The target is a VOC domain-containing protein from Gammaproteobacteria: MIINHISIGTKDVVAAVAFYDAVFETLSIKRSHYIDGIAAAYGDSFEFWIGCPCENSPTNGNGSHVAFNASNTEAVDNFYKVAIENGATCSGKPNLRPEYGEGYYAAYVLDLDGNKIEAVFNQF

The starting binder is a nanobody (VHH): QVQLVESGGGLVQAGGSLRLSCAASGFSISTHTMYWYRQAPGKEREWVAAIWASGTYTEYADSVKGRFTISRDNAKNTVYLQMNSLKPEDTAVYYCYVYAKGSYWGQGTQVTVSA

A model of the two together, with the target as the first chain:
């Protein structure tokens, strides 16, 4: 595994944590650390962080996104549904993505700060 | 319109118990993580407890772990905070919080714990 962790920015840690708590439950990803009002981490090995940047307002970096593993297509569907219900913007409804390979099933949303995130079940 | 209304606060002696309620309207809590925060006089508001949508996961601030229990009743659209073994340090206004396409806070309920 070549990535130790990913950290993305938010302008409102309380709101972002509430969003990711709800959304990550659909993928069985637990919050593993919380610094009240400052940052949160998710995953057993603290793989994903959200927090307020040190110096400037956060930006979302056009052309970047983070993809999270889903256990099956139902988890991808639930990720999308719960994300939209919790204020995400649609960036790709749950569907097969044959351009990425046979059995690639994914959904995409923008989080509360415009960061693009994906849930993917890769059958093969 | 999303609304959160807390109730159940009051004056209690140290070692006593209180149960707070947070009645939600304008959305269903069934797909949302729900939170309790508190703010003591002259201090910043601090997180107290969280309960995930499934109700199987809960988390607590270290200062209340073992004494406070958060629970939810999705059919009543209500979240609870059972506070046992109360200490004077627990004196604060307690707020319910949710993110539901926007941040929503209740008006708060005062809990006062006398020595």
């Amino acid at each position: 595994m070549i990535i130790n962790h990913i950290s993305i920015g938010t302008k409102d840690v309380v709101a972002a944590v509430a969003f990711y708590d709800a959304v990550f439950e659909t993928l069985s990803i637990k919050r593993s650390h919380y610094i009240d009002g400052i940052a949160a981490a998710y995953g057993d090995s603290f793989e994903f962080w959200i927090g307020c940047p040190c110096e400037n307002s956060p930006t979302n970096g056009n052309g970047s996104h983070v993809a999270f593993n889903a256990s099956n297509t139902e988890a991808v569907d639930n990720f999308y549904k719960v994300a939209i219900e919790n204020g995400a913007t649609c960036s790709g409804k749950p569907n097969l993505r044959p351009e990425y390979g046979e059995g690639y099933y994914a959904a995409y949303v923008l989080d509360l700060d415009g960061n693009k995130i994906e849930a993917v079940f890769n059958q093969f | 319109q999303v609304q959160l209304v807390e109730s159940g606060g009051g004056l209690v002696q140290a070692g006593g118990s209180l149960r707070l309620s947070c009645a939600a309207s304008g959305f269903s809590i069934s797909t949302h993580t729900m939170y309790w925060y508190r703010q003591a006089p002259g201090k910043e508001r601090e997180w107290v407890a969280a309960i995930w949508a499934s109700g199987t996961y809960t988390e607590y601030a270290d200062s209340v772990k073992g004494r406070f229990t958060i629970s939810r009743d999705n059919a009543k659209n209500t979240v609870y905070l059972q506070m046992n073994s109360l200490k004077p340090e627990d004196t604060a206004v307690y707020y319910c919080y949710v993110y539901a396409k926007g941040s929503y806070w209740g008006q708060g309920t005062q809990v006062t714990v006398s020595a």

Numbering runs sequentially along each chain rather than following an antibody scheme. The site covers two helical stretches of the target, Val14 to Glu25 and Lys81 to Asn86, along with Tyr34 on a strand and loop residues including Arg31, Asp36 and Leu112. It mixes nonpolar side chains with exposed charges, many of them acidic.

All structures and effects described here come from computation, not from experiment. Each design is built on and compared with the template, the best design up to that point.

## Design 1: Trp52Asp

The binder's Trp52, in CDR2, lies against target Asp21, Glu25 and Arg31 and hydrogen-bonds to the Asp21 backbone. With Trp52Asp, predicted binding is much weaker. No reliable binding arrangement emerges, but the mutation probably suffers from replacing a broad ring with a negative charge beside two acidic residues.

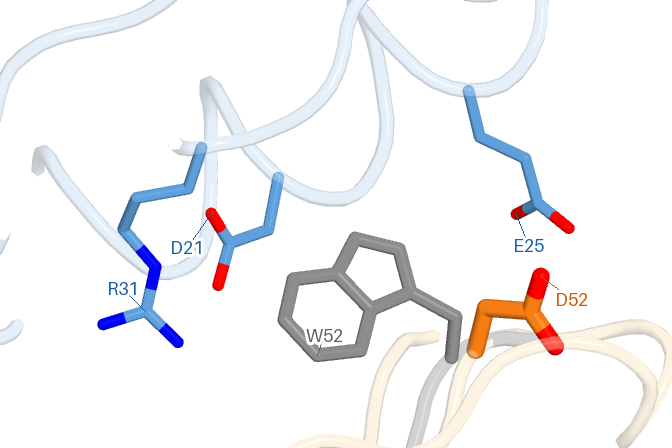
Trp52Asp, with the old side chain in gray, the new one in orange, and target Asp21, Glu25 and Arg31 in blue. Each close-up shows one of several predicted models, with close polar atoms joined by dashes; some don't hold up in repeat predictions, and the text doesn't count them.

## Design 2: Ser54Gly + Glu59Asp

Ser54Gly + Glu59Asp alters two CDR2 residues: Ser54 hydrogen-bonds to target Glu25 through both backbone and side chain, and Glu59 forms a salt bridge with target Arg31. The modelled interaction gets weaker. Both new residues only graze their partners, binder Thr31 loses its hydrogen bond to target Glu85, and binder Glu46 comes near the like-charged target Asp36. Lost polar bonds are a likely cause, though either mutation could be responsible.

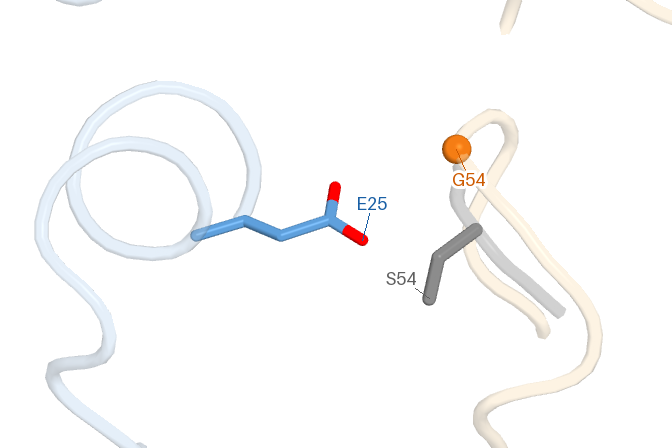
Ser54Gly beside target Glu25.

## Design 3: Ser54Gln

Ser54Gln puts a longer amide in place of the serine bonded to target Glu25. This design is predicted to bind more weakly. Glutamine rests against Glu25 without either hydrogen bond, and the bonds to target Glu85 and Arg31 also go. Serine seems to have the length that lets backbone and hydroxyl reach the same carboxylate.

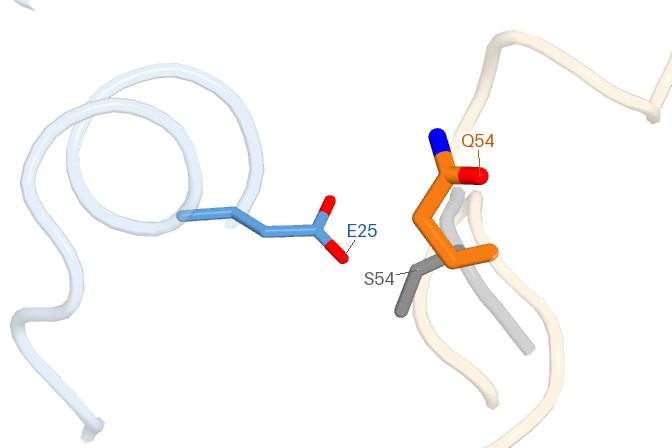
Ser54Gln beside target Glu25.

## Design 4: Tyr57Arg + Lys101Arg

Tyr57Arg + Lys101Arg replaces a CDR2 tyrosine touching target Lys30 and a CDR3 lysine touching target Glu85. Predicted binding is weaker. Binder Arg57 stays against Lys30 and hydrogen-bonds to the backbone of target Arg31, while Arg101 bonds to that of target Ile84. The salt bridge from binder Glu59 is lost, however, which may outweigh the new bonds.

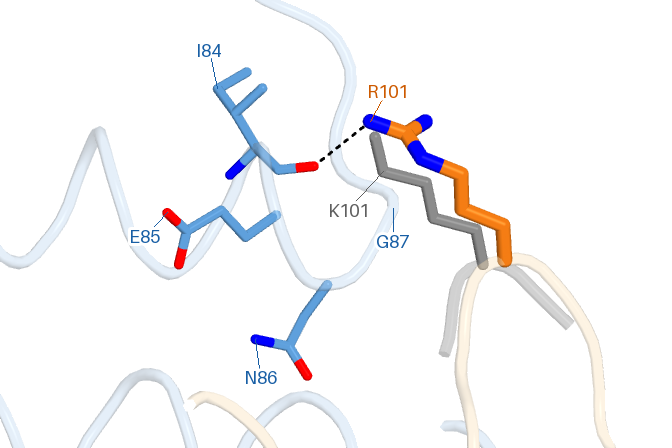
Lys101Arg with target Ile84, Glu85, Asn86 and Gly87.

## Design 5: Tyr97Asn

In CDR3, Tyr97 rests on target Val14. Tyr97Asn makes the modelled interaction much weaker, and the binder can no longer be placed with confidence. A short polar amide is probably a poor substitute for a ring covering a hydrophobic valine.

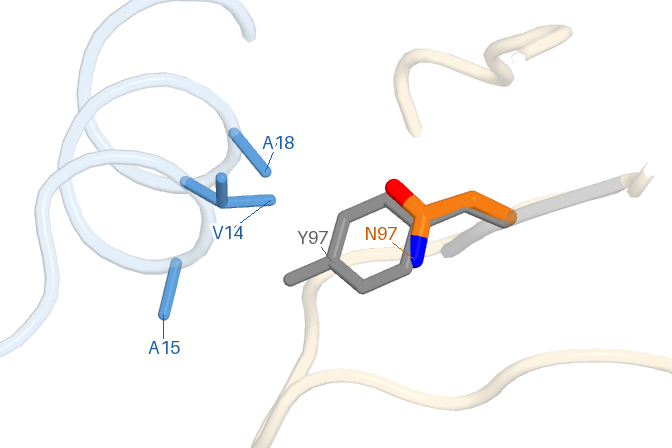
Tyr97Asn laid onto the template's pose, with target Val14, Ala15 and Ala18.

## Design 6: Tyr57Arg

Here Tyr57Arg is made alone, at the position touching target Lys30. The design is predicted to bind more weakly. Arginine keeps that contact and binder Trp105 reaches target Val14, but the salt bridge from binder Glu59 disappears. This mutation is thus enough to cause the kind of loss seen in design 4, perhaps because it adds positive charge beside target Lys30 and Arg31.

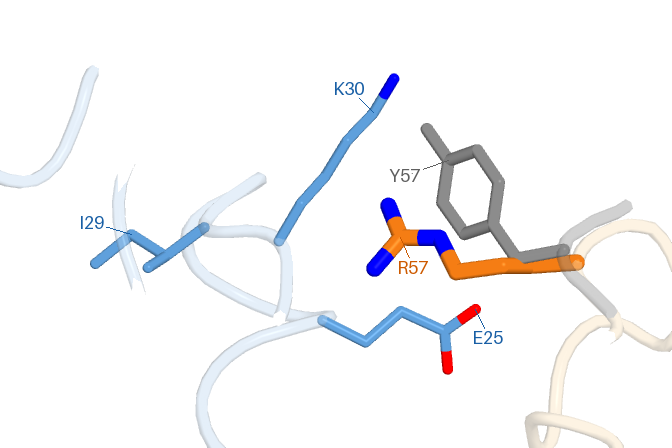
Tyr57Arg with target Glu25, Ile29 and Lys30.

## Design 7: Tyr99Asp

Tyr99Asp replaces a CDR3 ring that sits against target Ala15, Asn86 and Leu112. Predicted binding is far weaker. There is no dependable structure to inspect, but a carboxylate would be expected to pay heavily for shedding water in this largely nonpolar spot.

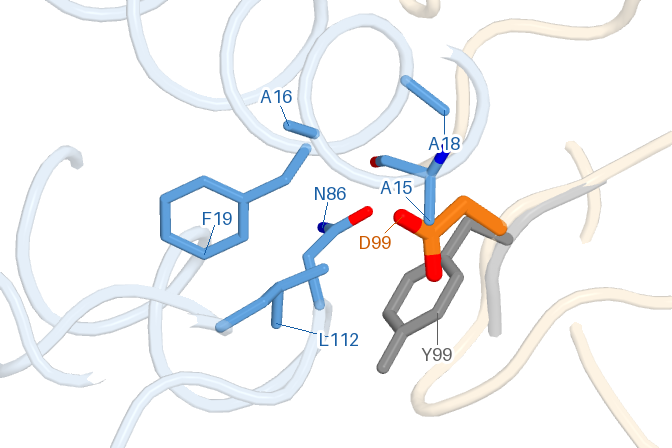
Tyr99Asp laid onto the template's pose, with target residues including Ala15, Asn86 and Leu112.

## Design 8: Glu59Trp + Tyr97Trp

Glu59Trp + Tyr97Trp enlarges the residues that pair with target Arg31 and cover target Val14. Predicted binding is about the same, and the starting sequence remains the template. Binder Trp59 lies on Arg31 and hydrogen-bonds to its backbone, while Trp97 spans target Val14 and Ala18. Meanwhile binder Trp47 loses target Tyr34 and Asp36, and Trp52 trades target Asp21 for Ser28, Ile29 and Lys30. The gains and losses may simply cancel.

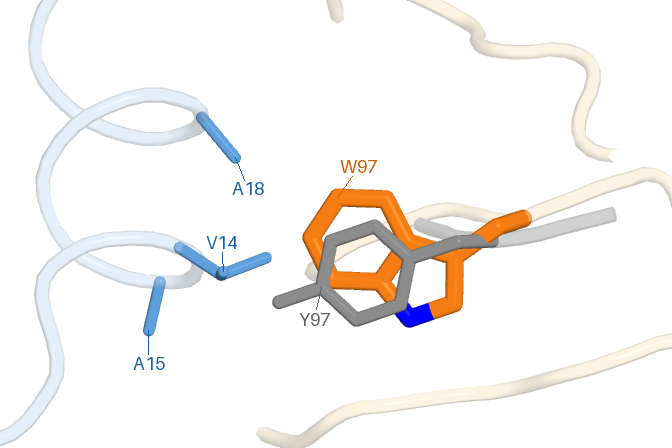
Tyr97Trp with target Val14, Ala15 and Ala18.

## Design 9: Tyr99His

Tyr99His puts a smaller ring where tyrosine meets target Ala15, Asn86 and Leu112. This design is predicted to bind more tightly and becomes the template. Histidine keeps the Ala15 and Leu112 contacts but no longer presses on Asn86, which gains a hydrogen bond from binder His32. A compact, polar ring may cover the nonpolar residues while leaving Asn86 free to bond.

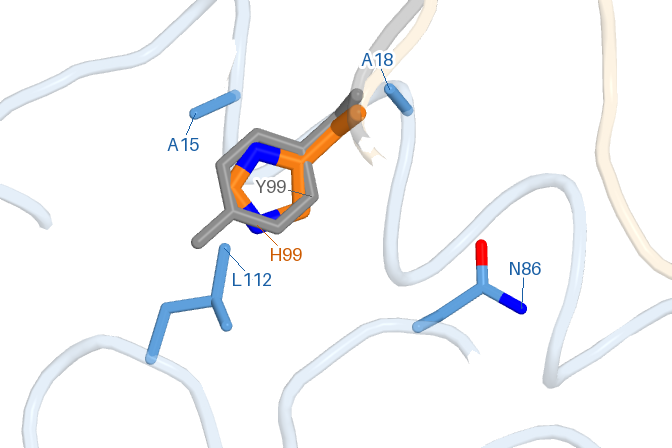
Tyr99His with target Ala15, Ala18, Asn86 and Leu112.

## Design 10: Ser103Phe

Ser103 in CDR3 only brushes target Asp12 and Ala15. With Ser103Phe the modelled interaction gets much weaker, and the binder's placement becomes uncertain. The ring may not fit at this edge of the interface, or the loop may depend on serine for its shape.

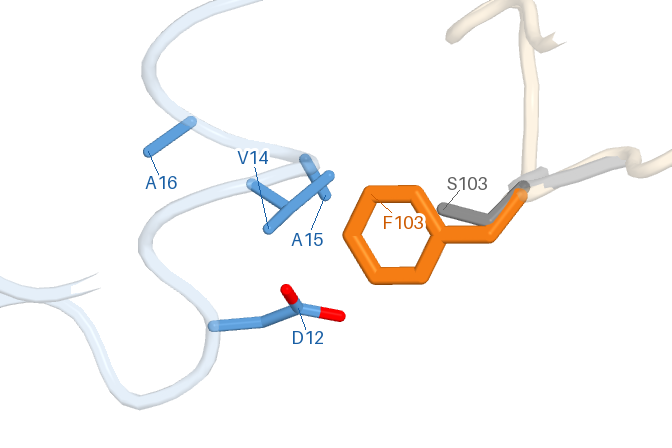
Ser103Phe laid onto the template's pose, with target Asp12, Val14, Ala15 and Ala16.

## Design 11: His99Phe

His99Phe swaps the ring on target Ala15 and Leu112 for a wholly nonpolar one. Predicted binding is much weaker. Phenylalanine keeps both contacts, yet binder Thr31 loses target Val82 and Glu85. The binder's framework gains contacts with target Val14 and Arg31, and its Glu46 approaches the like-charged target Asp36. This suggests that the whole binder shifts, and that histidine's size or polarity helps to seat it.

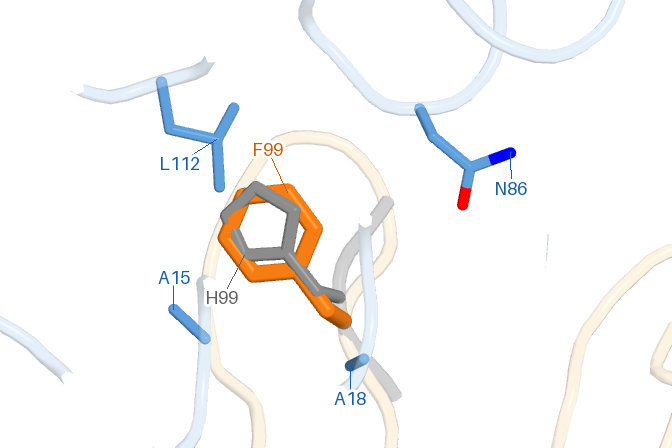
His99Phe with target Ala15, Ala18, Asn86 and Leu112.

## Design 12: Ser103Gly

Ser103Gly removes the side chain that skims target Asp12 and Ala15. The design is predicted to bind far more weakly. Glycine makes no consistent contact, but so small a loss does not explain so large an effect. Since phenylalanine also fares badly here, serine may support the conformation of CDR3.

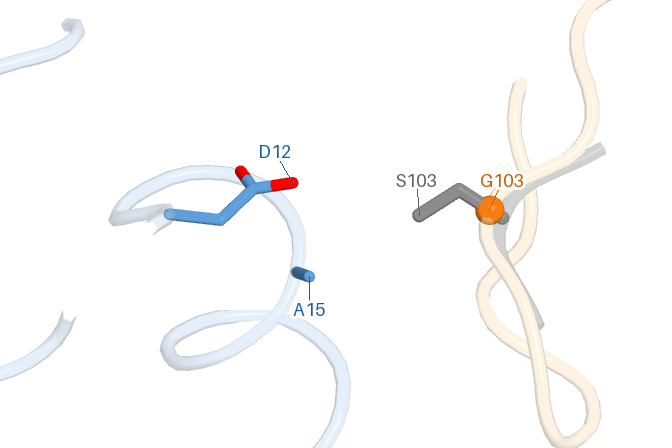
Ser103Gly near target Asp12 and Ala15.

## Design 13: Tyr97Asn

Tyr97Asn again replaces the ring on target Val14, now in the template carrying His99. Predicted binding is once more much weaker, with no trustworthy model of the complex. Seeing this in both backgrounds supports the idea that Val14 needs a broad nonpolar partner.

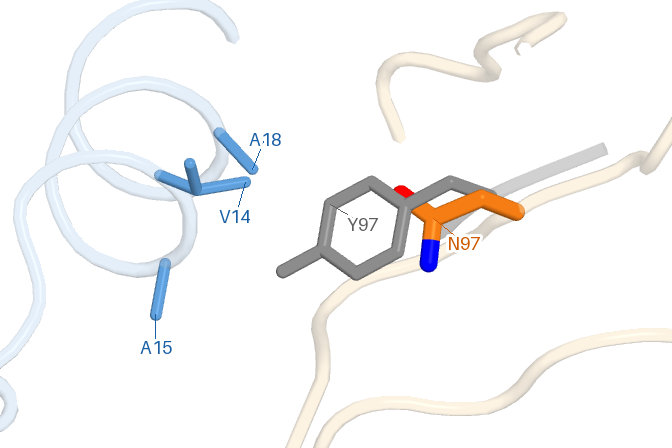
Tyr97Asn with target Val14, Ala15 and Ala18.

## Design 14: Trp52Phe

Trp52Phe changes the aromatic residue that touches target Asp21, Glu25 and Arg31 and bonds to the Asp21 backbone. The modelled interaction gets much weaker. Phenylalanine still meets both acidic residues, but it misses Arg31 and has no ring NH to donate a hydrogen bond. Binder Thr31 also loses target Val82, and His32 its bond to target Asn86. An aromatic ring alone appears to be insufficient.

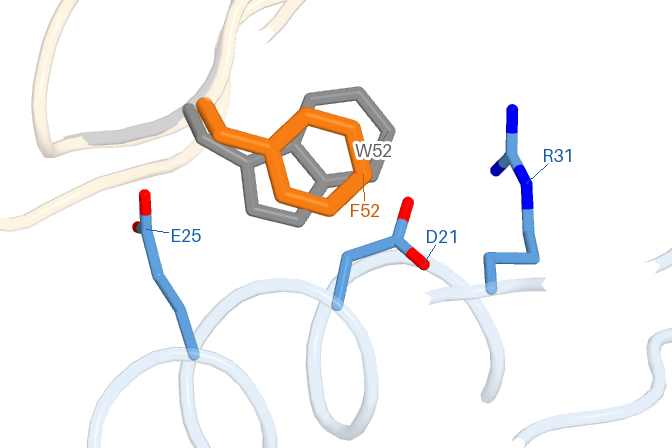
Trp52Phe with target Asp21, Glu25 and Arg31.

## Design 15: Trp52Arg + Ser54Asn

Trp52Arg + Ser54Asn replaces both the tryptophan on target Asp21, Glu25 and Arg31 and the serine bonded to Glu25. Predicted binding is far weaker, and no convincing arrangement of the chains is found. Arginine complements the acidic residues in charge but probably cannot stand in for tryptophan's flat surface. The loss of serine may contribute too.

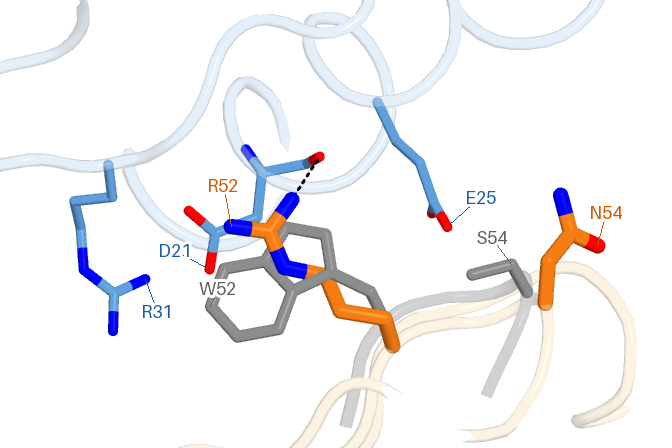
Trp52Arg + Ser54Asn with target Asp21, Glu25 and Arg31.

## Design 16: Thr33Gly + Ala100Leu

Thr33 in CDR1 touches target Asp21 and hydrogen-bonds to the Ala22 backbone, while Ala100 in CDR3 hardly reaches target Glu85. Thr33Gly + Ala100Leu is predicted to bind much more weakly. Glycine holds no lasting contact, and leucine only grazes target Glu85, Asn86 and Gly87. As in design 11, binder Thr31 loses target Val82 and Glu85, and binder Glu46 nears target Asp36. Either a gap at 33 or bulk at 100 could be shifting the binder.

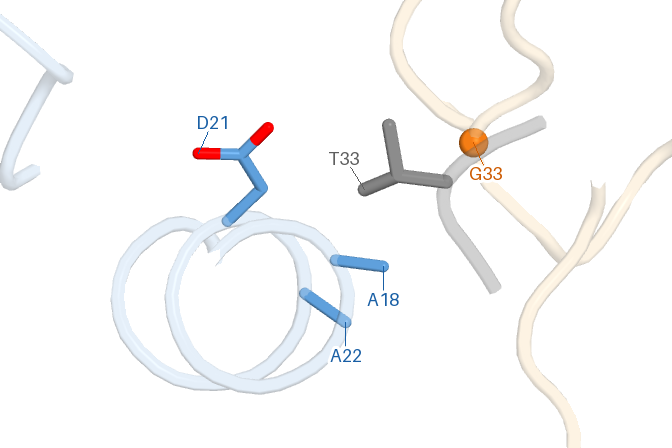
Thr33Gly with target Ala18, Asp21 and Ala22.

## Design 17: Thr31Leu

Thr31Leu changes a CDR1 residue that touches target Val82 and Glu85, hydrogen-bonding to Glu85 by its side chain and to Asn86 by its backbone. Predicted binding is stronger, and Leu31 joins His99 in the template. Leucine lies against Glu85 and keeps only the backbone bond. Binder Trp52 gains target Lys30 but loses Asp21 and Arg31. These contacts do not readily explain the gain, though leucine may cover the nonpolar stem of Glu85 better.

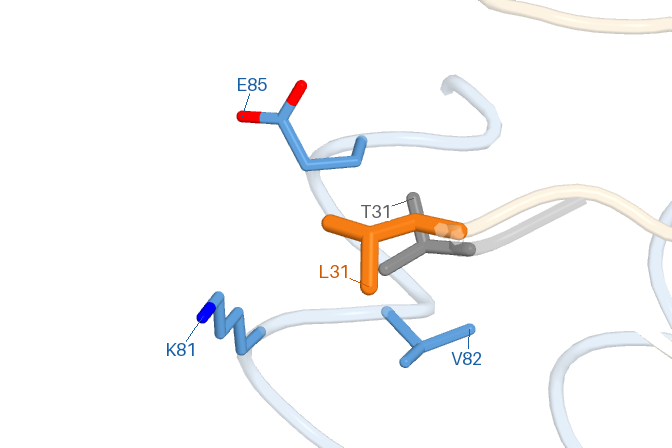
Thr31Leu with target Lys81, Val82 and Glu85.

## Design 18: Thr33Val + Glu59Asp

Thr33Val + Glu59Asp alters the threonine on target Asp21 and Ala22 and a glutamate that, in this template, scarcely reaches target Arg31. The modelled interaction gets stronger, and both mutations are kept. Binder Val33 sits against Asp21 and Ala22, and Asp59 forms a salt bridge with Arg31. Binder Trp52 regains its contacts with target Asp21 and Arg31, including the backbone hydrogen bond, as both it and Tyr57 leave target Lys30. This restored network probably helps, but neither mutation can be credited alone. Glu59Asp gives no salt bridge in design 2, so its effect seems to depend on context.

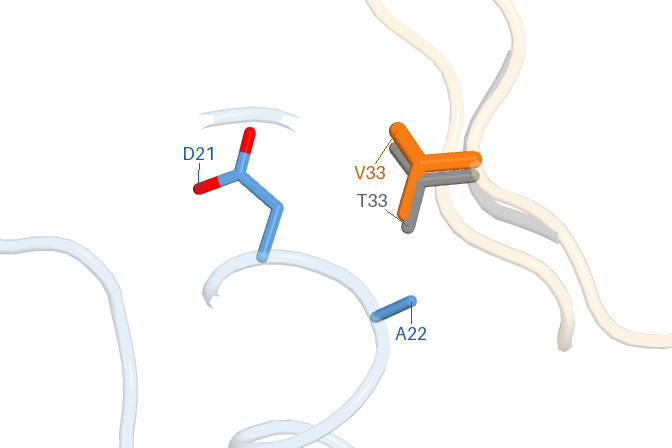
Thr33Val with target Asp21 and Ala22.

## What the predictions favor

Design 18 is the best overall. It carries Thr31Leu + Thr33Val + Glu59Asp + Tyr99His and is predicted to bind much more tightly than the starting nanobody, with a confidently modelled interface.

Its sequence is: QVQLVESGGGLVQAGGSLRLSCAASGFSISLHVMYWYRQAPGKEREWVAAIWASGTYTDYADSVKGRFTISRDNAKNTVYLQMNSLKPEDTAVYYCYVHAKGSYWGQGTQVTVSA

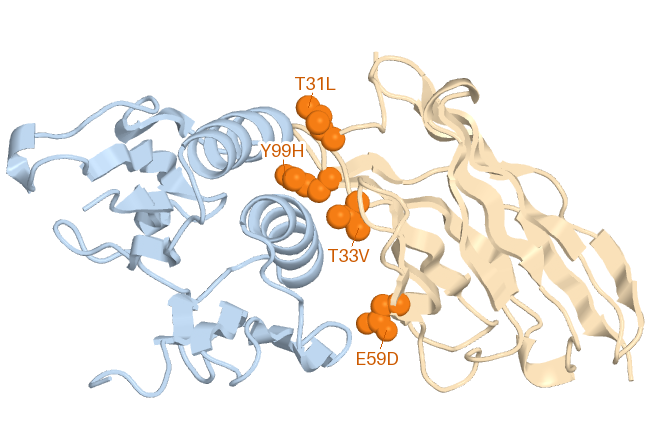
The final complex, with the target in pale blue, the binder in pale orange and the side chains that differ from the start as orange spheres.

Around target Asp21 and Glu25, the predictions favor close packing combined with well-placed hydrogen-bond donors. Binder Trp52 supplies both, Ser54 and the Ala53 backbone hold Glu25, and Tyr35, which is never varied, bonds to Asp21. Valine at binder position 33 and aspartate at 59 are favored as a pair, one fitting against the helix and the other pairing with target Arg31.

Over the target's nonpolar Val14, Ala15 and Leu112, they favor rings: a large aromatic at binder position 97, and histidine ahead of tyrosine or phenylalanine at 99. In the final model this histidine also bonds to the backbone of target Asn86. Leucine suits binder position 31, where it lies along target Lys81 and Glu85, while its backbone and the neighbouring His32 bond to Asn86.

The predictions argue against acidic residues at binder positions 52 and 99, a small polar residue at 97, and arginine at 57. They also favor keeping Trp52, Ser54 and Ser103, even though the last of these makes little contact with the target.